# An antibody Fv against a Hyphomonas DUF3768 domain

An aspartate in a target loop sat between the two antibody chains, touched by both. The target was the DUF3768 domain-containing protein from Hyphomonas, possibly just one domain of it.

Target: MPLTAVPVASRTNKEAKPMTNPTANIIASQNDAFRQCIASNLATETQPKAPDGMVVMTQRVSTLDIAEQVSLLLVVRNYSSFDLDNDPHGERDFGAIDLHGAKWFWKIDYYANGNCDSGSEDPSDPAKCYRVLTIMHASEY

Starting Fv: VH: QVQLVQSGAEVAKPGTSVKLSCKASGYTFTNYDIQWVKQRPGQGLEWIGTIRPDRGYAGYAQKFQGKATLTADKSSKTVYMHLSSLASEDSAVYYCARFSVVDKSYEYYWGQGTSVTVSS VL: DIVMTQSHLSMSTSLGDPVSITCKASQDVGNKLAWYQQKPGQSPRRLIYSASNRVIGVPDRFTGSGAGTDFTFTISSVQAEDLAVYYCQQLKAPPGTFGGGTKLEIK

Predicted starting complex, target first:
Amino acid sequence: MPLTAVPVASRTNKEAKPMTNPTANIIASQNDAFRQCIASNLATETQPKAPDGMVVMTQRVSTLDIAEQVSLLLVVRNYSSFDLDNDPHGERDFGAIDLHGAKWFWKIDYYANGNCDSGSEDPSDPAKCYRVLTIMHASEY
Amino acid sequence: QVQLVQSGAEVAKPGTSVKLSCKASGYTFTNYDIQWVKQRPGQGLEWIGTIRPDRGYAGYAQKFQGKATLTADKSSKTVYMHLSSLASEDSAVYYCARFSVVDKSYEYYWGQGTSVTVSS
Amino acid sequence: DIVMTQSHLSMSTSLGDPVSITCKASQDVGNKLAWYQQKPGQSPRRLIYSASNRVIGVPDRFTGSGAGTDFTFTISSVQAEDLAVYYCQQLKAPPGTFGGGTKLEIK
């Protein structure tokens, strides 16, 4: 799958953190803000709060017709079904969606910069984090 | 097929430590957390903590901070749980588990459990 | 920590009869609740997620209901193989605490 070749960054290991920690809450808020900019029209001057990053759709997602793609993007944008199963660290960085008779995933990966060569040392610091949100069919994960 | 195979039973003396393992196969190891659960004889289940192998990012229930340490070895696809300063209340069966969204619709794949017995 | 309370340590029932097991959360967990079955000598098995949704392959006789703080797990017609301990777990806030368990005994 060509788009699955966007590297899952091997981020530098961090020390273990408590289940409820302030850094995770900051990351989660940034991830929420990032998702809410999905399908934003950049030509209308951006709202300045969006974290740096990009949205990627895999090959299976790209073969959906436009209406189906838009529906999936909107469900990702509005996703709020987090629990300790899919979000045990509280970062709100992953979700599963049942739509169009299939199962889809979205996830956010954190890179040091837009070259996406290495993972972010601190995803909560906007100066050290470039986000890649990938939307994919479950079989591509 | 997704499998979690845990290390064998441990017998240890109080005050020592033990390192349990959970070897994963049948999926992309770095994509999923492995969680750990404790069950003392005749007692219920206790959630210990979770680790995401891609970052080595671990979180723990407050009760187990300082007692349990989770690490991951990507090359062997194995998660380890180190239990320190063993006491009688650490005698239990310890399970590793991985959340499933695709295959079992919001269930877990479970290891077979590792029995730890702390005795003098 | 959110405390999950299962008020009955054990319950006895006859084959074919219905049984209900309750679980109470110390604070609102929405629908973020799962039910587990653990048979002697086995790993736990999740039966219900999100309070009321059956895991794939779980028989129709197992149902869950409730929201907020009060939850019920029901077996509509108890079978011999249902001999087990049943646990609830909240998935709303870390740590994901379990109830103390309810042992189902078949008369």
């Amino acid at each position: 799958m060509p788009l699955t070749a966007v590297p899952v960054a091997s981020r530098t290991n961090k020390e273990a953190k408590p289940m409820t920690n302030p850094t995770a809450n900051i990351i989660a808020s940034q991830n929420d803000a990032f998702r809410q900019c999905i399908a934003s029209n950049l030509a209308t001057e951006t709202q300045p709060k969006a974290p740096d990053g990009m949205v990627v759709m895999t090959q299976r997602v790209s073969t959906l017709d436009i209406a189906e793609q838009v529906s999936l993007l909107l469900v990702v944008r509005n996703y709020s079904s987090f629990d300790l199963d899919n979000d045990p660290h509280g970062e709100r960085d992953f979700g599963a969606i049942d739509l169009h008779g299939a199962k889809w995933f979205w996830k956010i990966d954190y890179y040091a910069n837009g070259n996406c060569d290495s993972g972010s040392e601190d995803p909560s610091d906007p100066a050290k984090c470039y986000r890649v949100l990938t939307i994919m069919h479950a079989s591509e994960y | 097929q997704v499998q979690l195979v845990q290390s064998g039973a441990e017998v240890a003396k109080p005050g020592t430590s033990v390192k349990l393992s959970c070897k994963a196969s049948g999926y992309t190891f770095t994509n999923y957390d492995i969680q750990w659960v404790k069950q003392r004889p005749g007692q219920g289940l206790e959630w210990i903590g979770t680790i995401r192998p891609d970052r080595g990012y671990a979180g723990y229930a407050q009760k187990f901070q300082g007692k349990a340490t989770l690490t991951a070895d990507k090359s062997s696809k194995t998660v380890y749980m180190h239990l320190s300063s063993l006491a009688s209340e650490d005698s239990a069966v310890y399970y590793c588990a991985r959340f499933s969204v695709v295959d079992k619709s919001y269930e877990y794949y479970w290891g077979q459990g590792t029995s730890v017995t702390v005795s003098s | 920590d959110i405390v999950m309370t299962q008020s009955h340590l054990s319950m006895s029932t006859s084959l074919g009869d219905p049984v209900s097991i309750t679980c109470k959360a110390s604070q609102d967990v929405g629908n973020k609740l799962a039910w587990y079955q653990q048979k002697p000598g086995q790993s736990p098995r999740r039966l219900i997620y999100s309070a009321s949704n059956r895991v794939i392959g779980v028989p129709d006789r197992f149902t869950g209901s409730g929201a907020g703080t009060d939850f019920t797990f029901t077996i509509s017609s108890v079978q011999a193989e249902d001999l087990a301990v049943y646990y609830c777990q909240q998935l709303k806030a870390p740590p994901g605490t379990f109830g103390g368990g309810t042992k189902l005994e078949i008369k």

All structures and binding effects here were computed, not measured. Numbering runs sequentially along each chain; antibody residues carry VH or VL, and the rest are the target's. Each mutant was built on and compared with the template, the best design up to that point.

That aspartate, D85, lay against VH F99 and VL L91, hydrogen-bonded to VH Y108 and formed a salt bridge with VL R46.

## The D85 loop and its flanks

VH I51L/F99Y made predicted binding much weaker. VH F99 in CDR-H3 had rested on D85 and N86; tyrosine hydrogen-bonded to D85 but left N86. The marginal H89 contact at VH position 51 also went. The pose shifted and CDR-H1 lost Y141, which may have outweighed the new bonds.

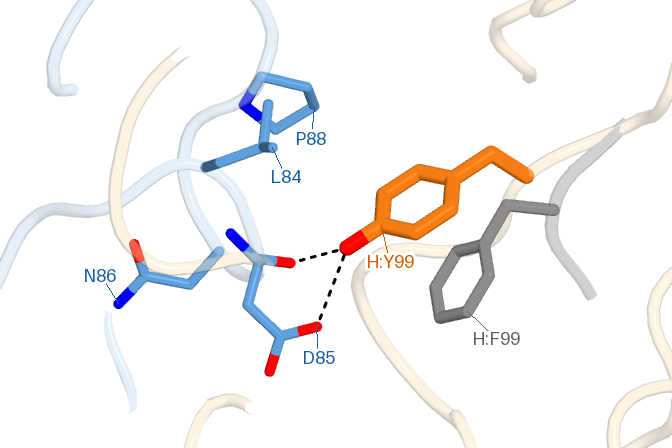
VH F99Y near D85 and N86, with the old binder laid onto the new pose, the old side chain gray, the new one orange and target residues blue. Only one of the repeated predictions is pictured each time, with dashes for its possible hydrogen bonds; a bond that most other predictions lack is treated as absent in the text.

VH A58V/V101K was expected to hurt. VH A58 in CDR-H2 had paired its backbone with that of K17, whereas valine only grazed H89. The lysine traded F105 for N86 and F94, bringing a charge near an aromatic ring. Again the pose moved and contacts with Y141 were lost.

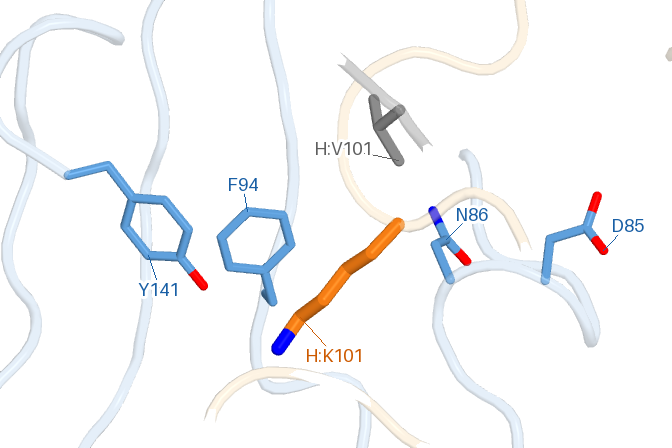
VH V101K near N86 and F94, with the old binder laid onto the new pose.

With VH Y57K/Y106R/VL A93S, predicted binding was weaker. Lysine replaced the tyrosine's hydrogen bond to E91 with a salt bridge and kept H89, but gave up K17. The other two positions had little contact before or after. Elsewhere, VH V101 came off F105 and VH A58 lost its backbone bond.

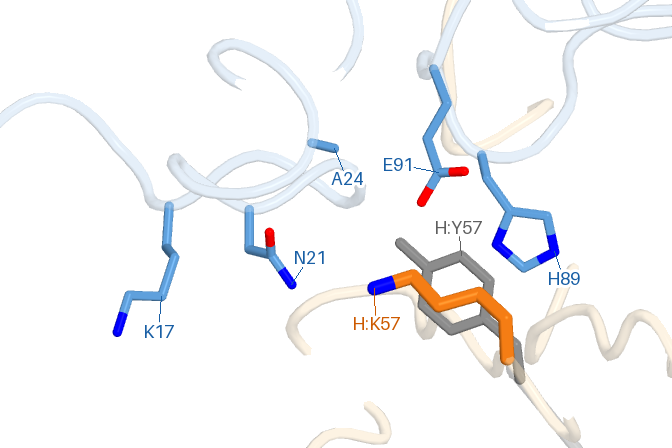
VH Y57K near K17, H89 and E91.

VH Q35L/F99W/VL L91I was expected to hurt badly. Leucine lost the glutamine's faint contact with the D85 loop, while tryptophan hydrogen-bonded to the backbone of L84 and D85. The isoleucine kept its backbone bond to L84 and added D83. The pose shifted, perhaps to accommodate the larger ring, and VH D33 left P88.

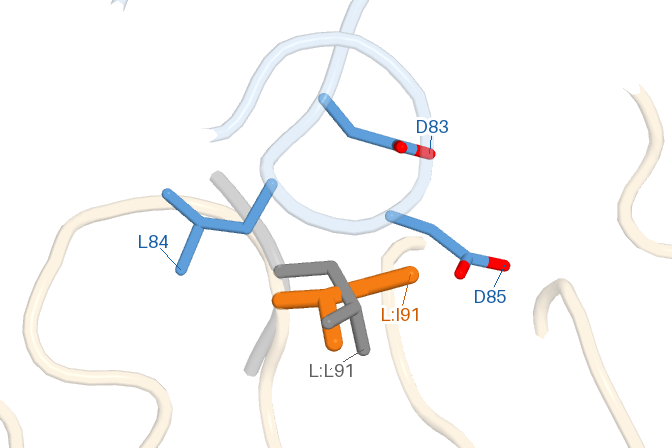
VL L91I beside D83, L84 and D85.

## CDR-H2 and the F105 strand

Predicted binding was weaker for VH T50I/R55K/V102D. Threonine had touched M19, P88 and H89, but isoleucine kept only P88. The lysine lay against T12 instead of pairing with E91 as arginine had. Aspartate, a poor partner for an aromatic face, lost the valine's F105 contact and only brushed K103.

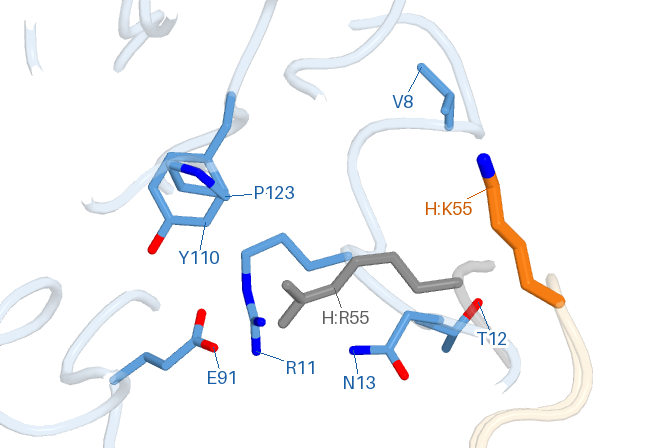
VH R55K near T12 and E91.

VH Y57K/V101F was expected to help, and became the template. The lysine again formed a salt bridge with E91 and left K17. Phenylalanine kept the valine's F105 contact and extended to N86 and F94. A ring plausibly suited this aromatic patch, though neither change was tested alone.

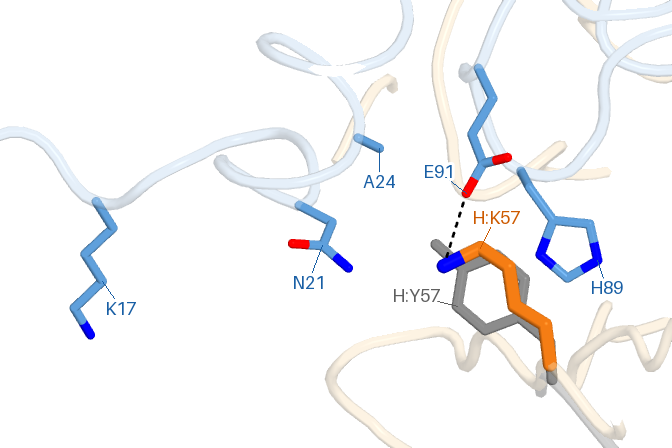
VH Y57K near H89 and E91.

## Around L84 and D85

For VH I51Q/F99N, predicted binding was much weaker. Glutamine grazed H89 just as isoleucine had. Asparagine exchanged the ring's packing against D85 for a hydrogen bond to its backbone, the pose shifted, and VH F101 lost F105.

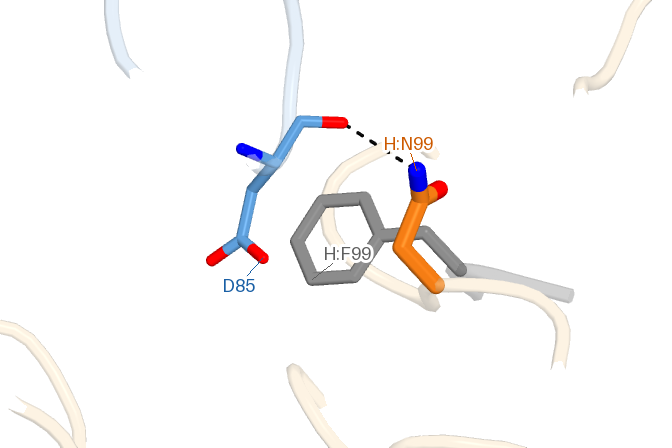
VH F99N beside D85, with the old binder laid onto the new pose.

VH F99Y/VL A93S was expected to hurt considerably. Tyrosine kept D85 and reached P88, while serine stayed as distant a neighbor of L84 as alanine. The cost may have come from elsewhere: VH T50 left H89, VH F101 left F105 and VH V102 left K103.

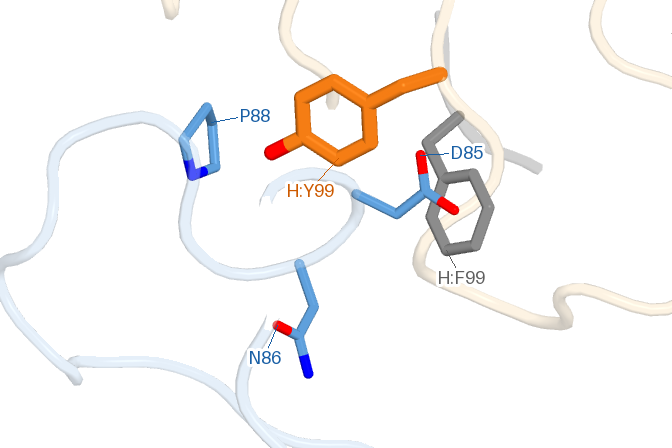
VH F99Y near D85 and P88.

VL L91P left predicted binding about the same, so the template stood. Proline in CDR-L3 lost the leucine's D85 contact but kept L84, including the backbone hydrogen bond. That bond, or a new salt bridge between VL K32 and D83, may explain the tolerance.

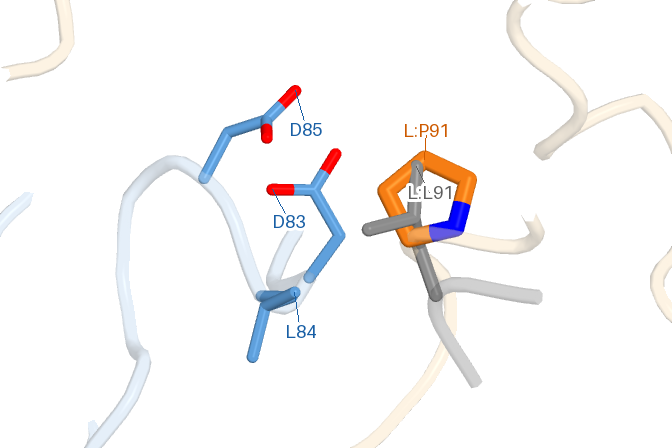
VL L91P beside L84 and D85.

On its own, VH F99N gave weaker predicted binding. Packing against D85 again gave way to a hydrogen bond with its backbone, and contacts with H89 and K103 slipped. This suggested that the ring's fit was worth more than a polar bond.

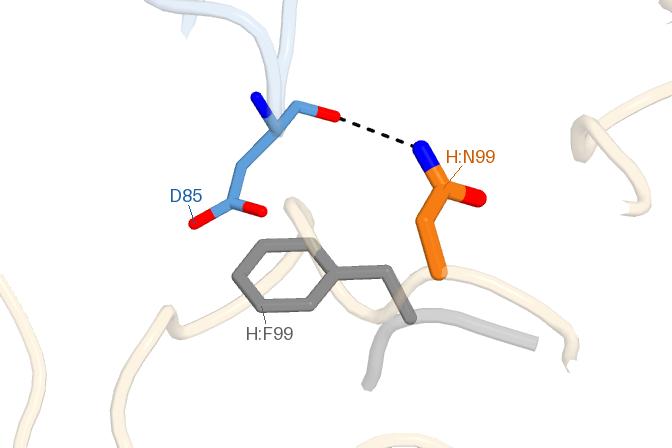
VH F99N beside D85.

## Y141 and the aromatic patch

VH N31H/F99P was expected to do substantial harm. Histidine in CDR-H1 still touched Y141 but lacked the hydrogen bonds made with asparagine. Proline stayed against D85, yet VH Y108 lost its bond to that aspartate, possibly because proline constrained CDR-H3.

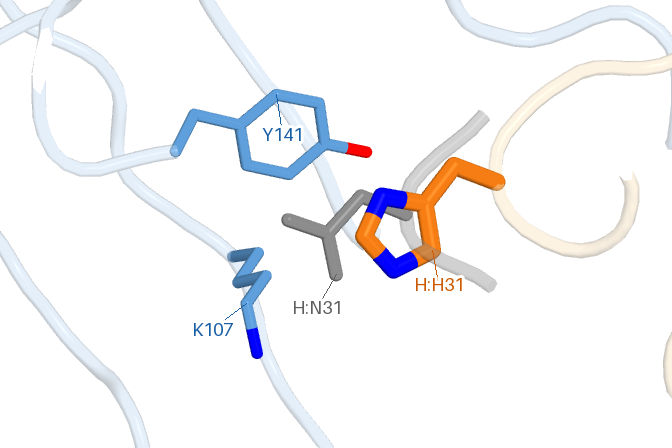
VH N31H near Y141.

Predicted binding was far weaker with VH R52I/F101Y/VL P94W. The original residues had supplied a salt bridge to D93, contact with the F94/F105 patch, and contact with T20 and L84, respectively. Isoleucine could not form that bridge, but the mutant had no reliable pose from which to read new contacts.

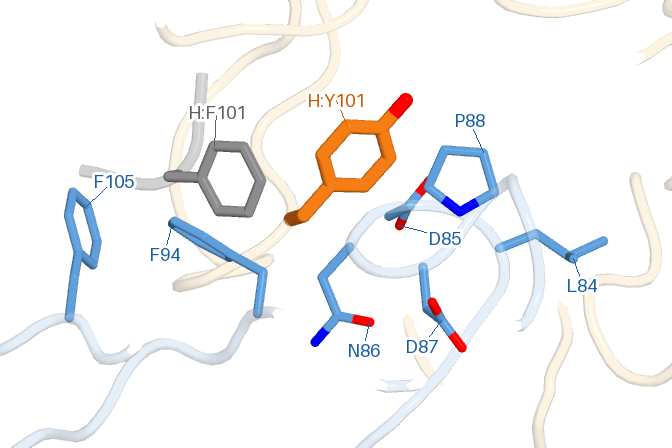
VH F101Y near F94 and F105, with the mutant laid onto the earlier design's pose.

VH V102W gave stronger predicted binding and was carried forward. Valine had touched K103 and F105; tryptophan kept both and spread onto A96 and A138. As the sole change it earned the credit, probably by covering nonpolar surface beyond the valine's reach.

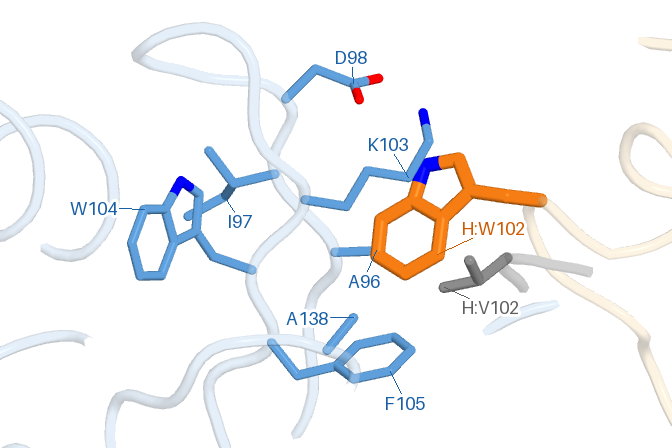
VH V102W among A96, K103, F105 and A138.

VH N31H/S100G made no appreciable difference to predicted binding and was not kept. Histidine retained the asparagine's interactions with Y141 and added a hydrogen bond to its backbone. Neither serine nor glycine touched the target steadily.

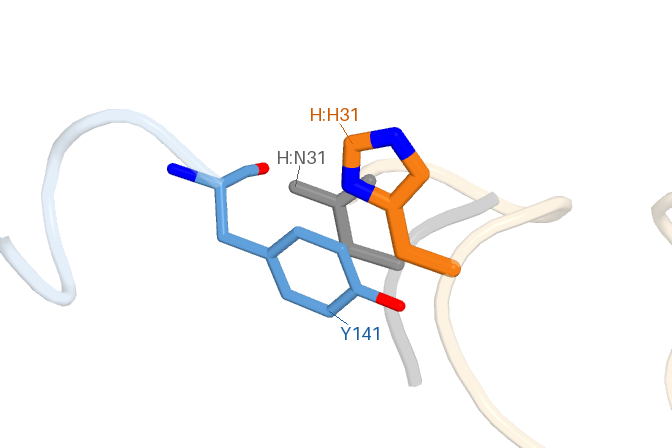
VH N31H beside Y141.

VH N31H/D33N/VL P94S was expected to help, and replaced the template. Histidine made the same extra Y141 bond, asparagine preserved the aspartate's contacts with P88 and H89, and serine touched M19 where proline had touched L84. VH R52 took over H89 from VH K57. Removing a negative charge near an acidic loop may have helped, but no mutant isolated it.

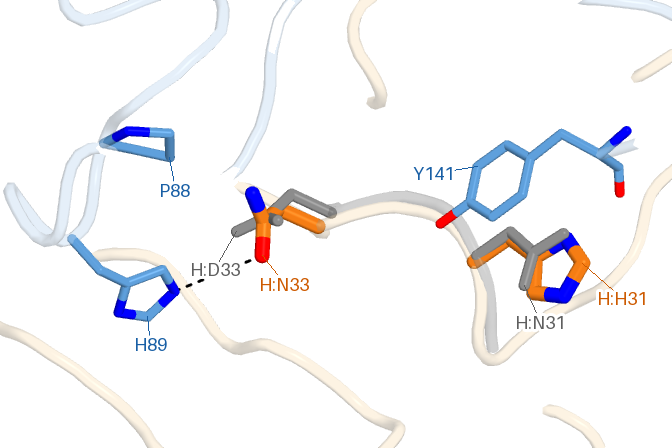
VH D33N and VH N31H near P88, H89 and Y141.

## The rings of CDR-H3

With VH F99W/Y108N, predicted binding was much weaker. Both original rings had lain against D85, and the tyrosine had hydrogen-bonded to it. Enlarging one while shortening the other may have spoiled that fit, though the pose was too uncertain to tell.

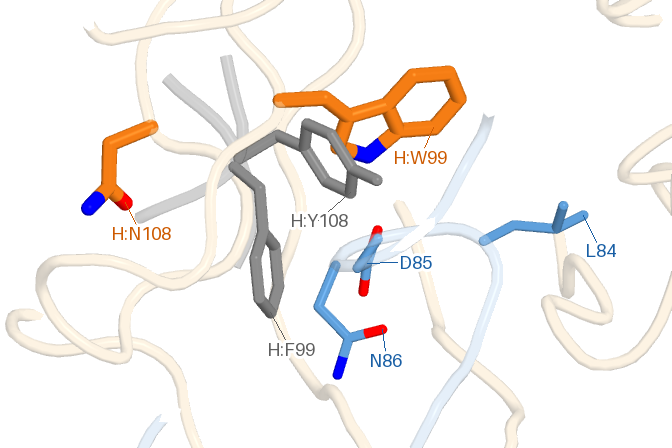
VH F99W and VH Y108N near L84, D85 and N86.

VH R52K/F101N/VL K92S was expected to hurt severely. Lysine lost the arginine's salt bridge to D93 and only skimmed H89. Asparagine kept F94 but gave up N86, A96 and F105, and VH W102 lost a hydrogen bond to D98. VL position 92 remained marginal to L84.

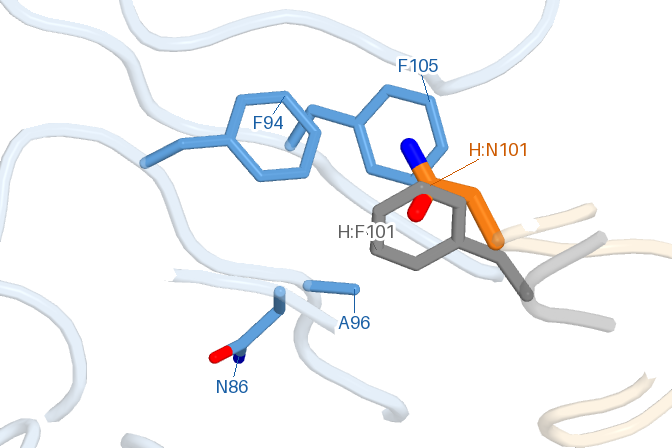
VH F101N near N86, F94, A96 and F105.

## What the target wants

The best design carried VH N31H/D33N/Y57K/V101F/V102W/VL P94S. Its predicted binding was far stronger than that of the starting Fv, with a confidently modelled interface.

Final Fv: VH: QVQLVQSGAEVAKPGTSVKLSCKASGYTFTHYNIQWVKQRPGQGLEWIGTIRPDRGKAGYAQKFQGKATLTADKSSKTVYMHLSSLASEDSAVYYCARFSFWDKSYEYYWGQGTSVTVSS VL: DIVMTQSHLSMSTSLGDPVSITCKASQDVGNKLAWYQQKPGQSPRRLIYSASNRVIGVPDRFTGSGAGTDFTFTISSVQAEDLAVYYCQQLKASPGTFGGGTKLEIK

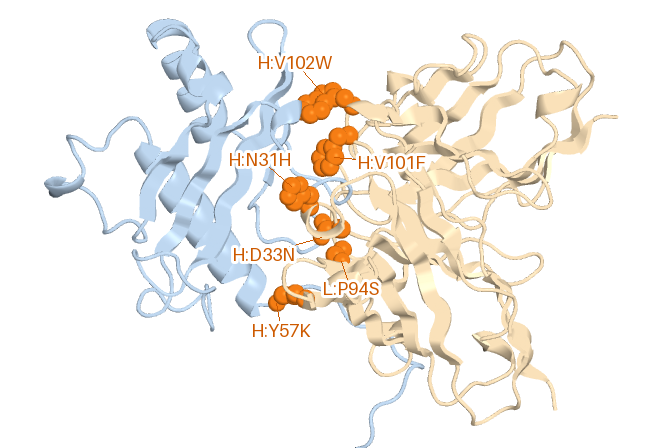
The final complex, with the target pale blue, the binder pale orange and the side chains that differ from the start as orange spheres.

The predictions favored large aromatic side chains over the patch formed by F94, A96, F105 and A138: tryptophan at VH 102, which had direct support, and phenylalanine at VH 101. Mutants carrying charged or small polar residues there fared worse, though always alongside other changes.

Around D85, they favored keeping VH F99, VH Y108 and VL R46. Every mutant that replaced VH F99 had weaker predicted binding, even when it gained hydrogen bonds. VL 91 tolerated proline with its backbone bond to L84 intact.

Arginines at VH 52 and VH 55 suited D93 and E91; lysines there lost the salt bridges. Polar side chains at VH 31 and VH 33 served Y141 and H89. The main things to avoid were replacing VH F99, removing those arginines, and pulling CDR-H3 away from F105.